# Reading a Helical Interface: A Minibinder on RecX

The target is the regulatory protein RecX from Zymomonas, possibly a single domain of it; RecX proteins are best known as regulators of the recombinase RecA. No binding was measured for this study: every structure and every outcome described here is computed.

Target sequence (RecX): MTETQAVPQNLKNKQPKPLDEILLQQLALYYVGRYATSSKKLSDYLKRKINQSGWIGKKAPNIEAIILHCTNLGYINDPLFAEMKLSALMRRGYGMRRIKASLKIAGIDEKIIASLTEKNELSDSDHFLETAISYAQKRRLGPFYLKDDRDDIKVKRRHFAAMIRAGHSEDVIAKVFKIDIHEAEF

The starting design is a 66-residue helical minibinder.

Starting binder sequence: MLTLEELAEAAKTLSLEEFKEVLKKFFAEQGKDNFPFYVWAKQILIFHGKIANQEEFEEFFDEIFS

Predicted structure:
């Protein structure tokens, strides 16, 4: 006497139901209620959801109106988002050039980026040097590289390039590495 | 009335106990259902290392009104 195992029910891949004006706003509020986020991130999320689910609203989706609504409610604050992102990147040891690039990729308005970076560049040039030293220490670059091949030109070039990729200026790198950039063998 | 910008600035210097009193006053005046401020306050506290995660913030927030 053999009992056959019950056949599992077929699990349907359900397409999310098509979106309309009401559902799109509900998705937006769900997203900003979970994440302190930027206008661009919310816009990209909503565009992706429309593409995935389809649109059955009577009018074309108005993402800009939803972003404005979320901004008026206080969920969206791009200047504050950008300031916190800049601070996080500086704590990781990144230089201003890479920070500006990261803010652009995050979709922060150019006027906000310019204002924020101008404020930081004017306030403390020693902070940029301290940030570069911290990065070089964490990554064991330049004077913090304690291996036998430290004077190899290929090693020195690699370390300099790493500091450039992190967004530090040549002048700051020269100070951290204690070199004359104009006389160096790069 | 406390703004998000003022809250973010205060978080740089205030201890968690000082921050608790600031938030207690704000939510007593504005209501616990100011959800946008709740979301940003959480993120600001996590960013400054005052609170480790969502669960810890939920406990902290509940203690404000216990």
């Amino acid at each position: 006497m053999t009992e056959t195992q019950a056949v599992p029910q077929n699990l349907k891949n359900k397409q999310p139901k098509p979106l309309d004006e009401i559902l799109l706003q509900q998705l937006a509020l769900y997203y900003v209620g979970r994440y302190a986020t930027s206008s661009k991130k919310l816009s990209d999320y909503l565009k992706r959801k429309i593409n995935q689910s389809g649109w059955i609203g009577k009018k074309a989706p108005n993402i800009e109106a939803i972003i404005l609504h979320c901004t008026n409610l206080g969920y969206i604050n791009d200047p504050l988002f950008a300031e916190m992102k800049l601070s996080a990147l500086m704590r990781r040891g990144y230089g201003m050039r890479r920070i500006k690039a990261s803010l652009k990729i995050a979709g922060i308005d150019e006027k906000i980026i310019a204002s924020l970076t101008e404020k930081n560049e004017l306030s403390d040039s020693d902070h940029f040097l301290e940030t570069a030293i911290s990065y070089a220490q964490k990554r064991r670059l330049g004077p913090f590289y304690l291996k036998d091949d430290r004077d190899d030109i290929k090693v020195k070039r690699r370390h300099f390039a790493a500091m450039i990729r992190a967004g530090h200026s040549e002048d700051v790198i020269a100070k951290v590495f204690k070199i004359d950039i104009h006389e160096a063998e790069f | 009335m406390l703004t998000l910008e003022e809250l973010a600035e205060a978080a740089k210097t205030l201890s968690l106990e000082e921050f608790k009193e600031v938030l207690k006053k704000f939510f007593a005046e504005q209501g616990k259902d100011n959800f946008p401020f709740y979301v940003w306050a959480k993120q600001i506290l996590i960013f400054h290392g005052k609170i480790a995660n969502q669960e810890e913030f939920e406990e902290f927030f509940d203690e404000i009104f216990s």

It sits mainly through its third helix. There, binder residues F35, P36 and V39 lie against the target loop around G74 and Y75 and the stretch from G33 to A36. At the centre, W40 packs among target residues A36, N77, L80, F81 and M84, and its side chain hydrogen-bonds to the backbone of G74 and Y75. Farther along, I44 meets M84, and F47 covers M84, S87, A88 and R91, with a backbone hydrogen bond to R91. Q43 touches A36. From the binder's first helix, L4 reaches L80. The patch is largely apolar, with polar groups at its rim.

Each candidate below is built on the current lead, which at the outset is this design.

## 1. Candidate E5S/V39H

Against the current lead, E5S/V39H is predicted to leave the binder essentially unchanged. The lead stays as it was. E5, on the first helix, makes only slight contact with the target's N77; S5 hydrogen-bonds to the target's E83 instead. V39 packs on G33 and A36, whereas the H39 side chain hydrogen-bonds to the backbone of V32, G33 and Y35 and packs on G33, R34, Y35 and Y75. The richer contacts bring no predicted gain, perhaps because polar groups must give up water to make them.

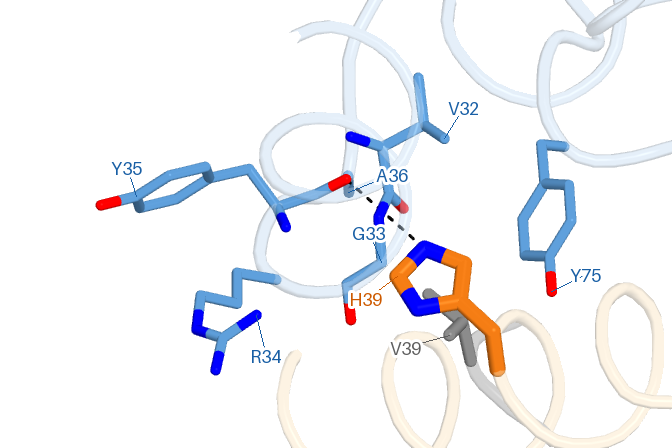
V39H, with the original side chain in gray, the new one in orange and target residues including G33, R34, Y35 and Y75 in blue. The close-ups each come from a single predicted structure, whose polar contacts are dashed; the text goes by what most predictions agree on, which may be fewer bonds.

## 2. Candidate W40I/F47G

It seems, from the predictions, that W40I/F47G is strongly unfavorable to binding when placed in the current lead, which is kept. W40 fills the centre of the interface and hydrogen-bonds through its side chain; F47 packs along M84, S87, A88 and R91. The variant has no reliably modelled position, so its new contacts are unknown. A likely factor is that isoleucine lacks both tryptophan's aromatic surface and its hydrogen-bonding group, though the share due to F47G cannot be separated.

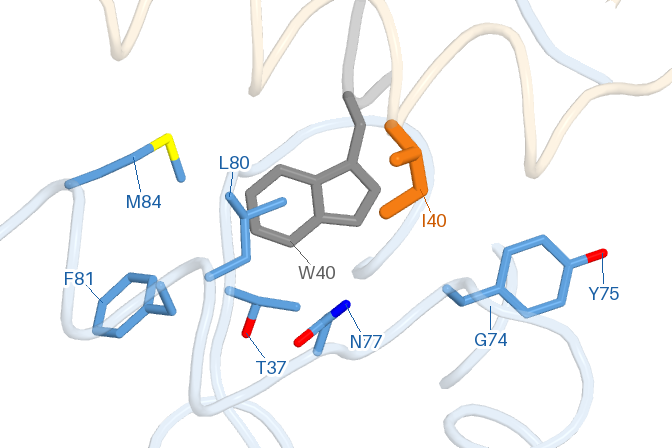
W40I beside target residues G74, Y75, N77, L80, F81 and M84.

## 3. Candidate F35E/F47G

Predicted binding strength for the F35E/F47G variant is far lower than for the current lead, which remains in place. F35, at the start of the third helix, packs on the target's G33 and Y75, while F47 covers the patch from M84 to R91. Again the variant cannot be placed with confidence. At position 35, a charged, water-loving side chain replaces an aromatic one, which probably suits this contact poorly. Because F47G came along, the loss belongs to the pair.

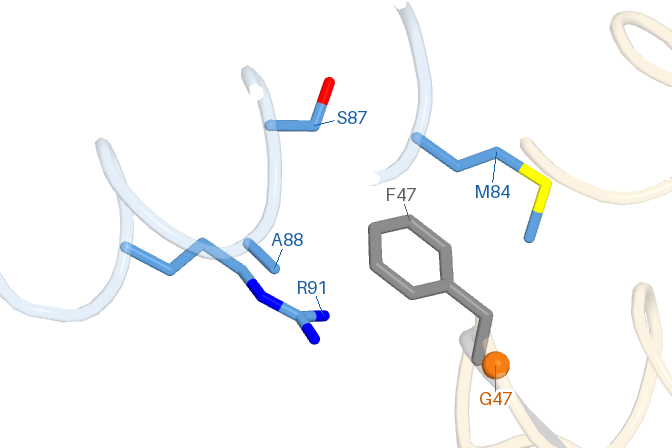
F47G, laid onto the earlier design's pose, near target residues M84, S87, A88 and R91.

## 4. Candidate L4F/F47Y

L4F/F47Y — predicted call: far worse. The current lead is retained. L4 is the first helix's apolar contact with the target's L80, and F47 packs on M84, S87, A88 and R91. Both edits keep a largely hydrophobic character: phenylalanine is bulkier than leucine, and tyrosine adds a hydroxyl to phenylalanine's ring. Either change in size or polarity might disturb the fit, but without a dependable pose for the variant, the contacts do not explain so large a drop.

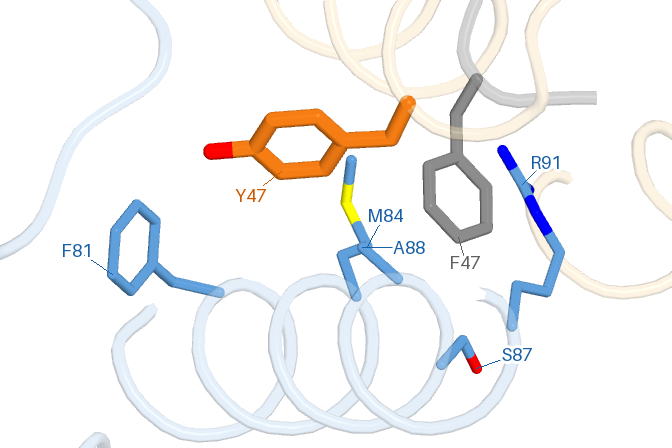
F47Y beside target residues F81, M84, S87, A88 and R91.

## 5. Candidate P36V/I44M

Once P36V/I44M is in the sequence, affinity is predicted to be lower, and the edits are not carried forward. P36 packs on the target's L73, G74 and Y75; I44, two turns farther along the same helix, packs on M84. All four side chains involved are apolar, so lost hydrophobicity is not an obvious cause. Proline's compact ring and isoleucine's branched shape may simply fit better than their replacements, but the variant's uncertain placement leaves this open.

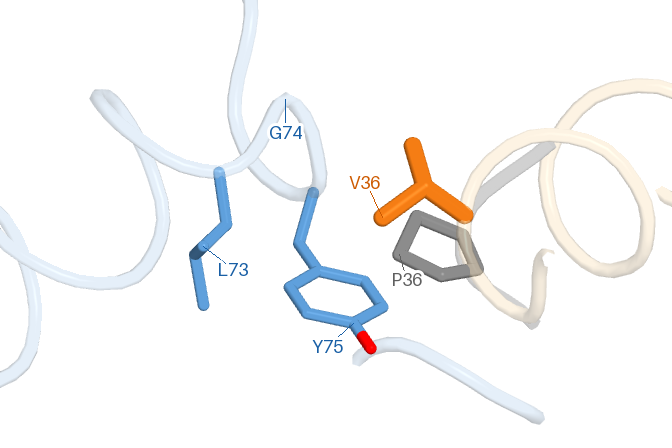
P36V with target residues L73, G74 and Y75.

## 6. Candidate V39I/F47L

Engagement of the target by the V39I/F47L variant is predicted to wane greatly; the current lead stands. V39 packs on G33 and A36, and F47 on M84, S87, A88 and R91. The edits lengthen one apolar side chain and exchange an aromatic ring for a smaller branched chain. Greasy character survives at both positions, so it cannot account for the result. The known contacts offer no firm explanation, and the variant's own contacts are not resolved.

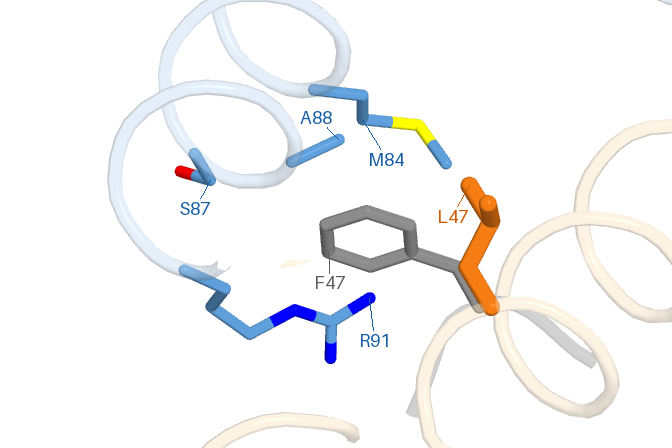
F47L, laid onto the earlier design's pose, near target residues M84, S87, A88 and R91.

## 7. Candidate V39I/I44M

Against the current lead, V39I/I44M is predicted to leave a poorer binder, so the lead does not change. V39 touches the target's G33 and A36; I44 touches M84. Both replacements are apolar and at least as long as the originals, which points tentatively to shape rather than polarity. Each edit also appears in another pair above, but never alone, so neither can be singled out. No trustworthy pose shows where the new side chains go.

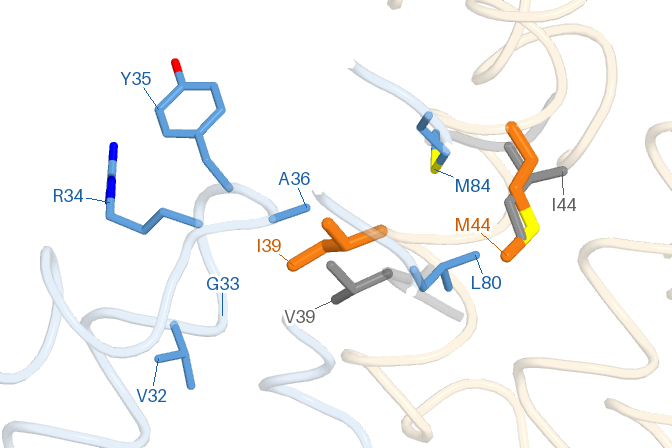
V39I and I44M with target residues including G33, A36, L80 and M84.

## 8. Candidate F35V/P36I

It seems that F35V/P36I, when placed in the current lead, is unfavorable to binding by prediction. The lead is kept. These neighbors open the third helix: F35 packs on G33 and Y75, and P36 on L73, G74 and Y75. Valine is apolar but lacks the broad aromatic face of phenylalanine, a plausible source of some loss. Isoleucine's part is unclear, and the variant's arrangement at the interface is too uncertain to read.

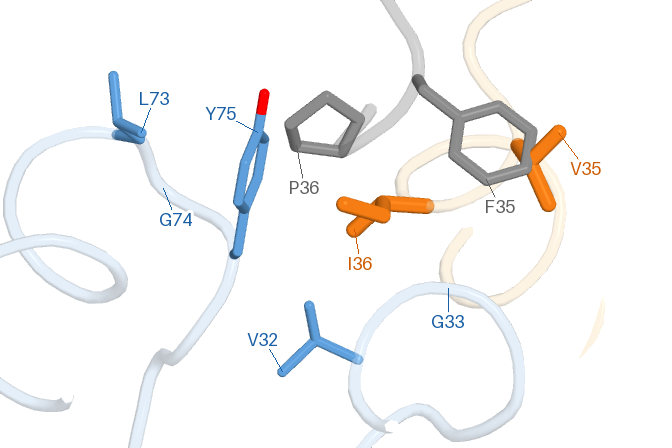
F35V and P36I around target residues G33, L73, G74 and Y75.

## 9. Candidate E5L/W40H

Predicted binding strength for the E5L/W40H variant is far lower than for the current lead, which continues unchanged. E5 makes only slight contact with N77, whereas W40 packs on A36, N77, L80, F81 and M84 and bonds to the backbone of G74 and Y75. Histidine is aromatic and can hydrogen-bond, but it is much smaller than tryptophan; lost bulk is therefore a reasonable inference. The modelled variant settles in no dependable position, and E5L may contribute too.

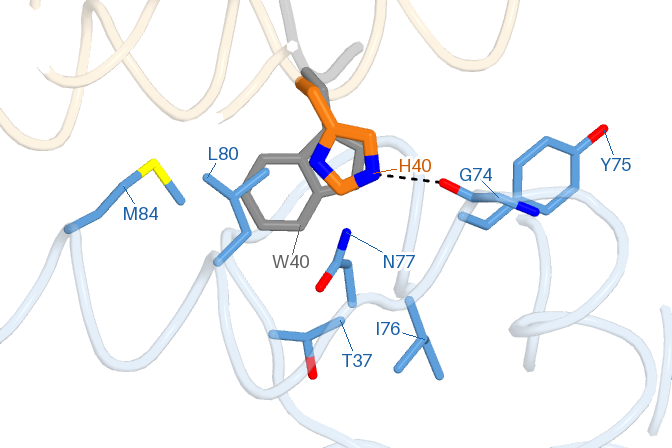
W40H beside target residues G74, Y75, N77, L80 and M84.

## 10. Candidate W40I/F47D

W40I/F47D — predicted call: far worse. The current lead holds. W40's broad contact and side-chain hydrogen bonds are once more replaced by isoleucine, while F47, which packs on M84, S87, A88 and R91, becomes a small, negatively charged aspartate. Isoleucine's smaller, nonaromatic side chain probably costs contact at the centre. Aspartate's effect cannot be judged separately, since the variant lacks a reliable pose.

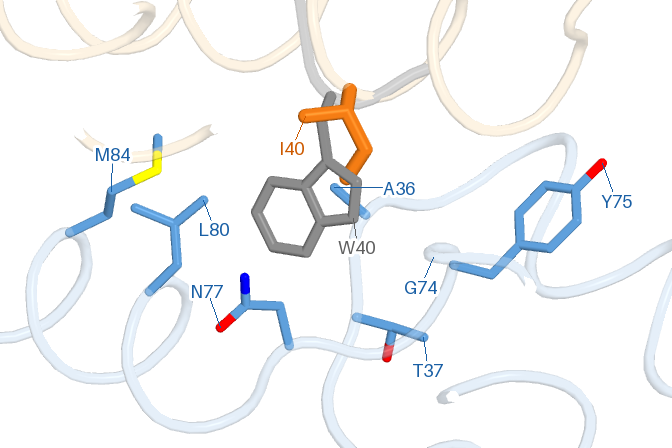
W40I, laid onto the earlier design's pose, near target residues A36, G74, Y75, N77, L80 and M84.

## 11. Candidate L2I/E58D

Once L2I/E58D is in the sequence, affinity is predicted to be higher, and this variant becomes the current lead. L2 lies in the loop before the first helix and E58 in the fourth helix; neither steadily touches the target before or after. The modelled pose nevertheless shifts. P36 gains V32 and G33 but loses G74, F37 gains G74, V39 loses G33, and W40 loses its hydrogen bond to G74's backbone. This mixed exchange does not explain the gain.

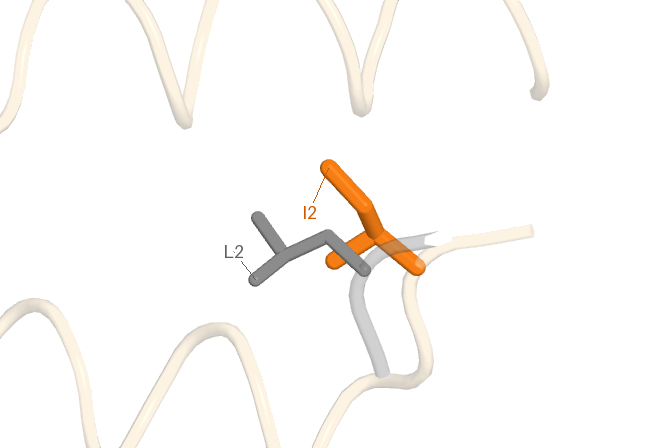
L2I, a position with no target residue close enough to draw.

## 12. Candidate L4A/F37Y

Engagement of the target by the L4A/F37Y variant is predicted to wane greatly, so the current lead remains. L4 packs on the target's L80; F37, on the third helix, packs on G74 and Y75. Alanine is apolar but much shorter than leucine and probably reaches L80 less well. Tyrosine keeps F37's ring and adds a hydroxyl, whose effect is unknown here. The variant's contacts cannot be read with confidence.

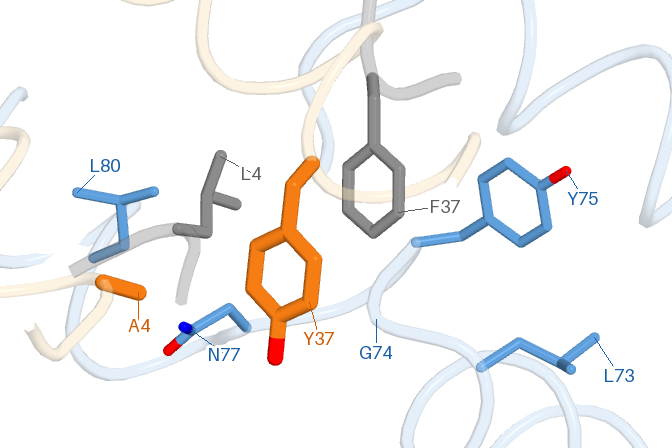
L4A and F37Y with target residues L73, G74, Y75, N77 and L80.

## 13. Candidate T13I/Q30R

Against the current lead, T13I/Q30R is predicted to leave a better binder, and it takes over as the lead, carrying L2I/E58D with it. T13 is on the first helix and Q30 on the second. Neither position has a steady target contact, before or after. One edit replaces a polar side chain with an apolar one; the other introduces a positive charge. An indirect effect through the binder itself is possible, but the contacts do not show one.

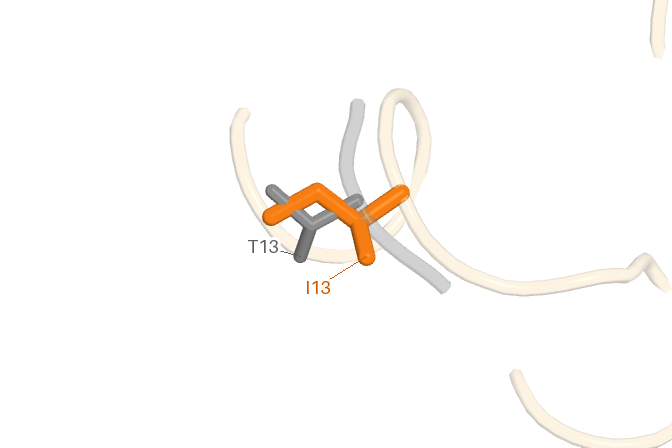
T13I, a position with no target residue close enough to draw.

## 14. Candidate Q43F/I44K

It seems that Q43F/I44K, when placed in the current lead, is strongly unfavorable to binding, as modelled. The lead is retained. Q43 packs on the target's A36 and I44 on M84, side by side on the third helix. Lysine puts a positive charge where an apolar side chain meets methionine, a likely mismatch. Phenylalanine's added bulk at 43 may also matter, but the two edits are not separated and the variant's pose is unreliable.

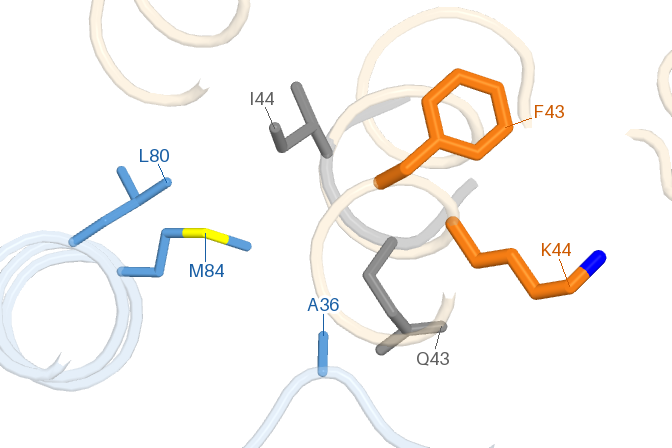
Q43F and I44K, laid onto the earlier design's pose, near target residues A36, L80 and M84.

## 15. Candidate V39W/W40V

Predicted binding strength for the V39W/W40V variant is far lower than for the current lead, which stays. In this lead, V39 packs on R34, Y35 and A36, while W40 packs on A36, N77, L80 and F81 and hydrogen-bonds to Y75's backbone. The pair effectively moves the tryptophan one position along the helix. Valine at 40 is too small to replace the lost aromatic surface, a probable cause, though V39W's bulk may add to it.

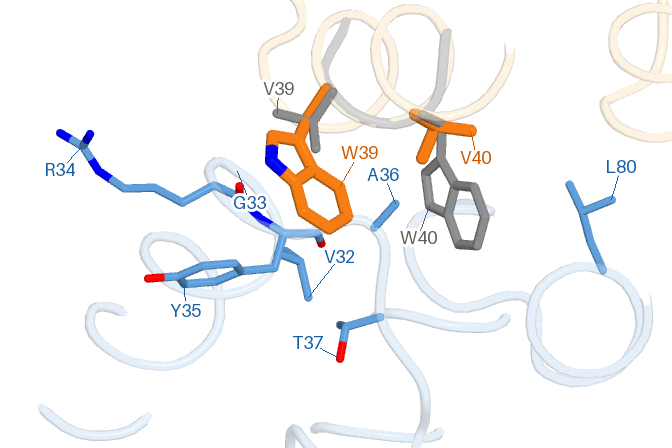
V39W and W40V, laid onto the earlier design's pose, near target residues including R34, Y35, A36 and L80.

## 16. Candidate N34L/V39D

N34L/V39D — predicted call: far worse. The current lead is unaltered. N34, in the loop before the third helix, makes a slight contact with Y75; V39 packs on R34, Y35 and A36. Aspartate brings a negative charge near the target's positive R34, yet no predicted benefit follows. Losing valine's apolar contact may contribute, but N34L changes at the same time, and no confident placement shows what either new side chain does.

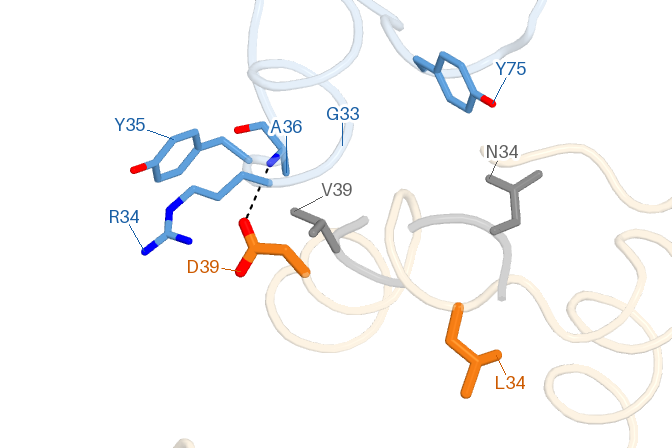
N34L and V39D with target residues G33, R34, Y35, A36 and Y75.

## 17. Candidate E5N/F47N

Once E5N/F47N is in the sequence, affinity is predicted to be higher, and the variant becomes the lead. E5 hydrogen-bonds to the target's N77, and N5 does the same. F47 packs on M84, S87, A88 and R91; N47 keeps only M84 among those packing contacts but hydrogen-bonds to R91 through both backbone and side chain. Q43 also gains contact with M84. Asparagine's polar group may suit the R91 end of the site, although E5N shares in the result.

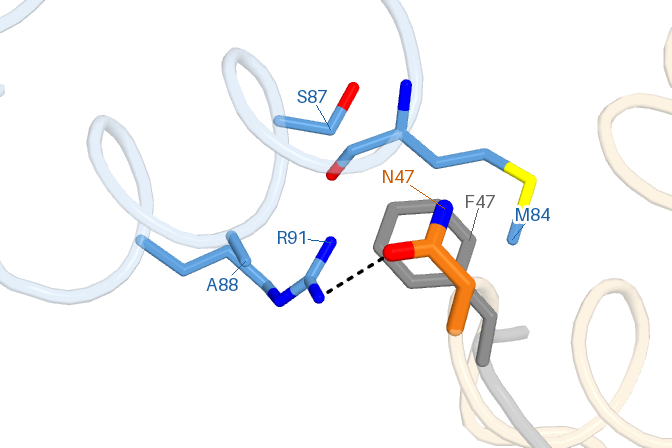
F47N beside target residues M84, S87, A88 and R91.

## The final design

The last candidate is the best overall, with predicted binding far stronger than the starting design's. It carries L2I, E5N, T13I, Q30R, F47N and E58D.

Final binder sequence: MITLNELAEAAKILSLEEFKEVLKKFFAERGKDNFPFYVWAKQILINHGKIANQEEFDEFFDEIFS

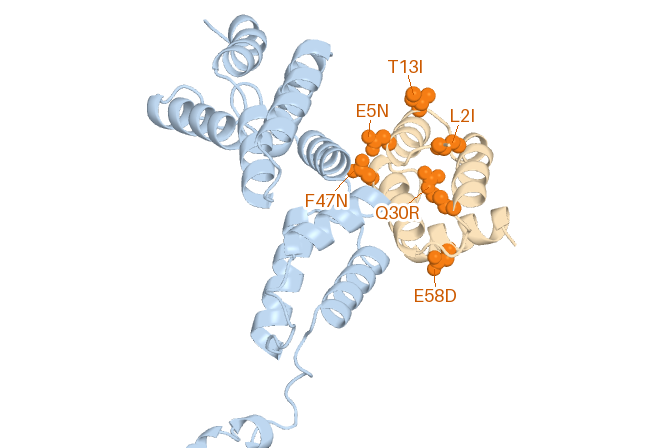
The whole final complex, with the target in pale blue, the binder in pale orange and the side chains changed from the start as orange spheres.

## What this target wants from a binder

The predictions favor a third helix that presents an apolar face with a large aromatic residue at its centre. W40 is the clearest case: isoleucine, histidine and valine all accompany large predicted losses, though always beside another edit. Keep the tryptophan, which packs around L80 and bonds to the loop backbone at Y75.

Around it, the predictions favor F35 and P36 against G33 and Y75, I44 against M84, and L4 against L80. Swaps to other apolar residues fare worse at all four, so greasiness alone is not enough; shape probably matters. Charge at 35 or 44 also accompanies large losses. Keeping F37 and Q43 is prudent, but each was changed only once, in a pair.

V39 is best left alone or treated cautiously. Histidine appears tolerated, whereas isoleucine, tryptophan and aspartate all occur in weaker pairs.

The rim is more open to polar groups. Asparagine at 5 can bond to N77, and asparagine at 47 can bond to R91, but their gain was seen only together. Glycine, tyrosine, leucine and aspartate at 47 all appear in much weaker pairs, so success there is specific to asparagine so far, not a general license for polarity.

Finally, residues away from the target deserve attention: L2I/E58D and T13I/Q30R both improve the prediction without direct contact, for reasons the interface does not reveal.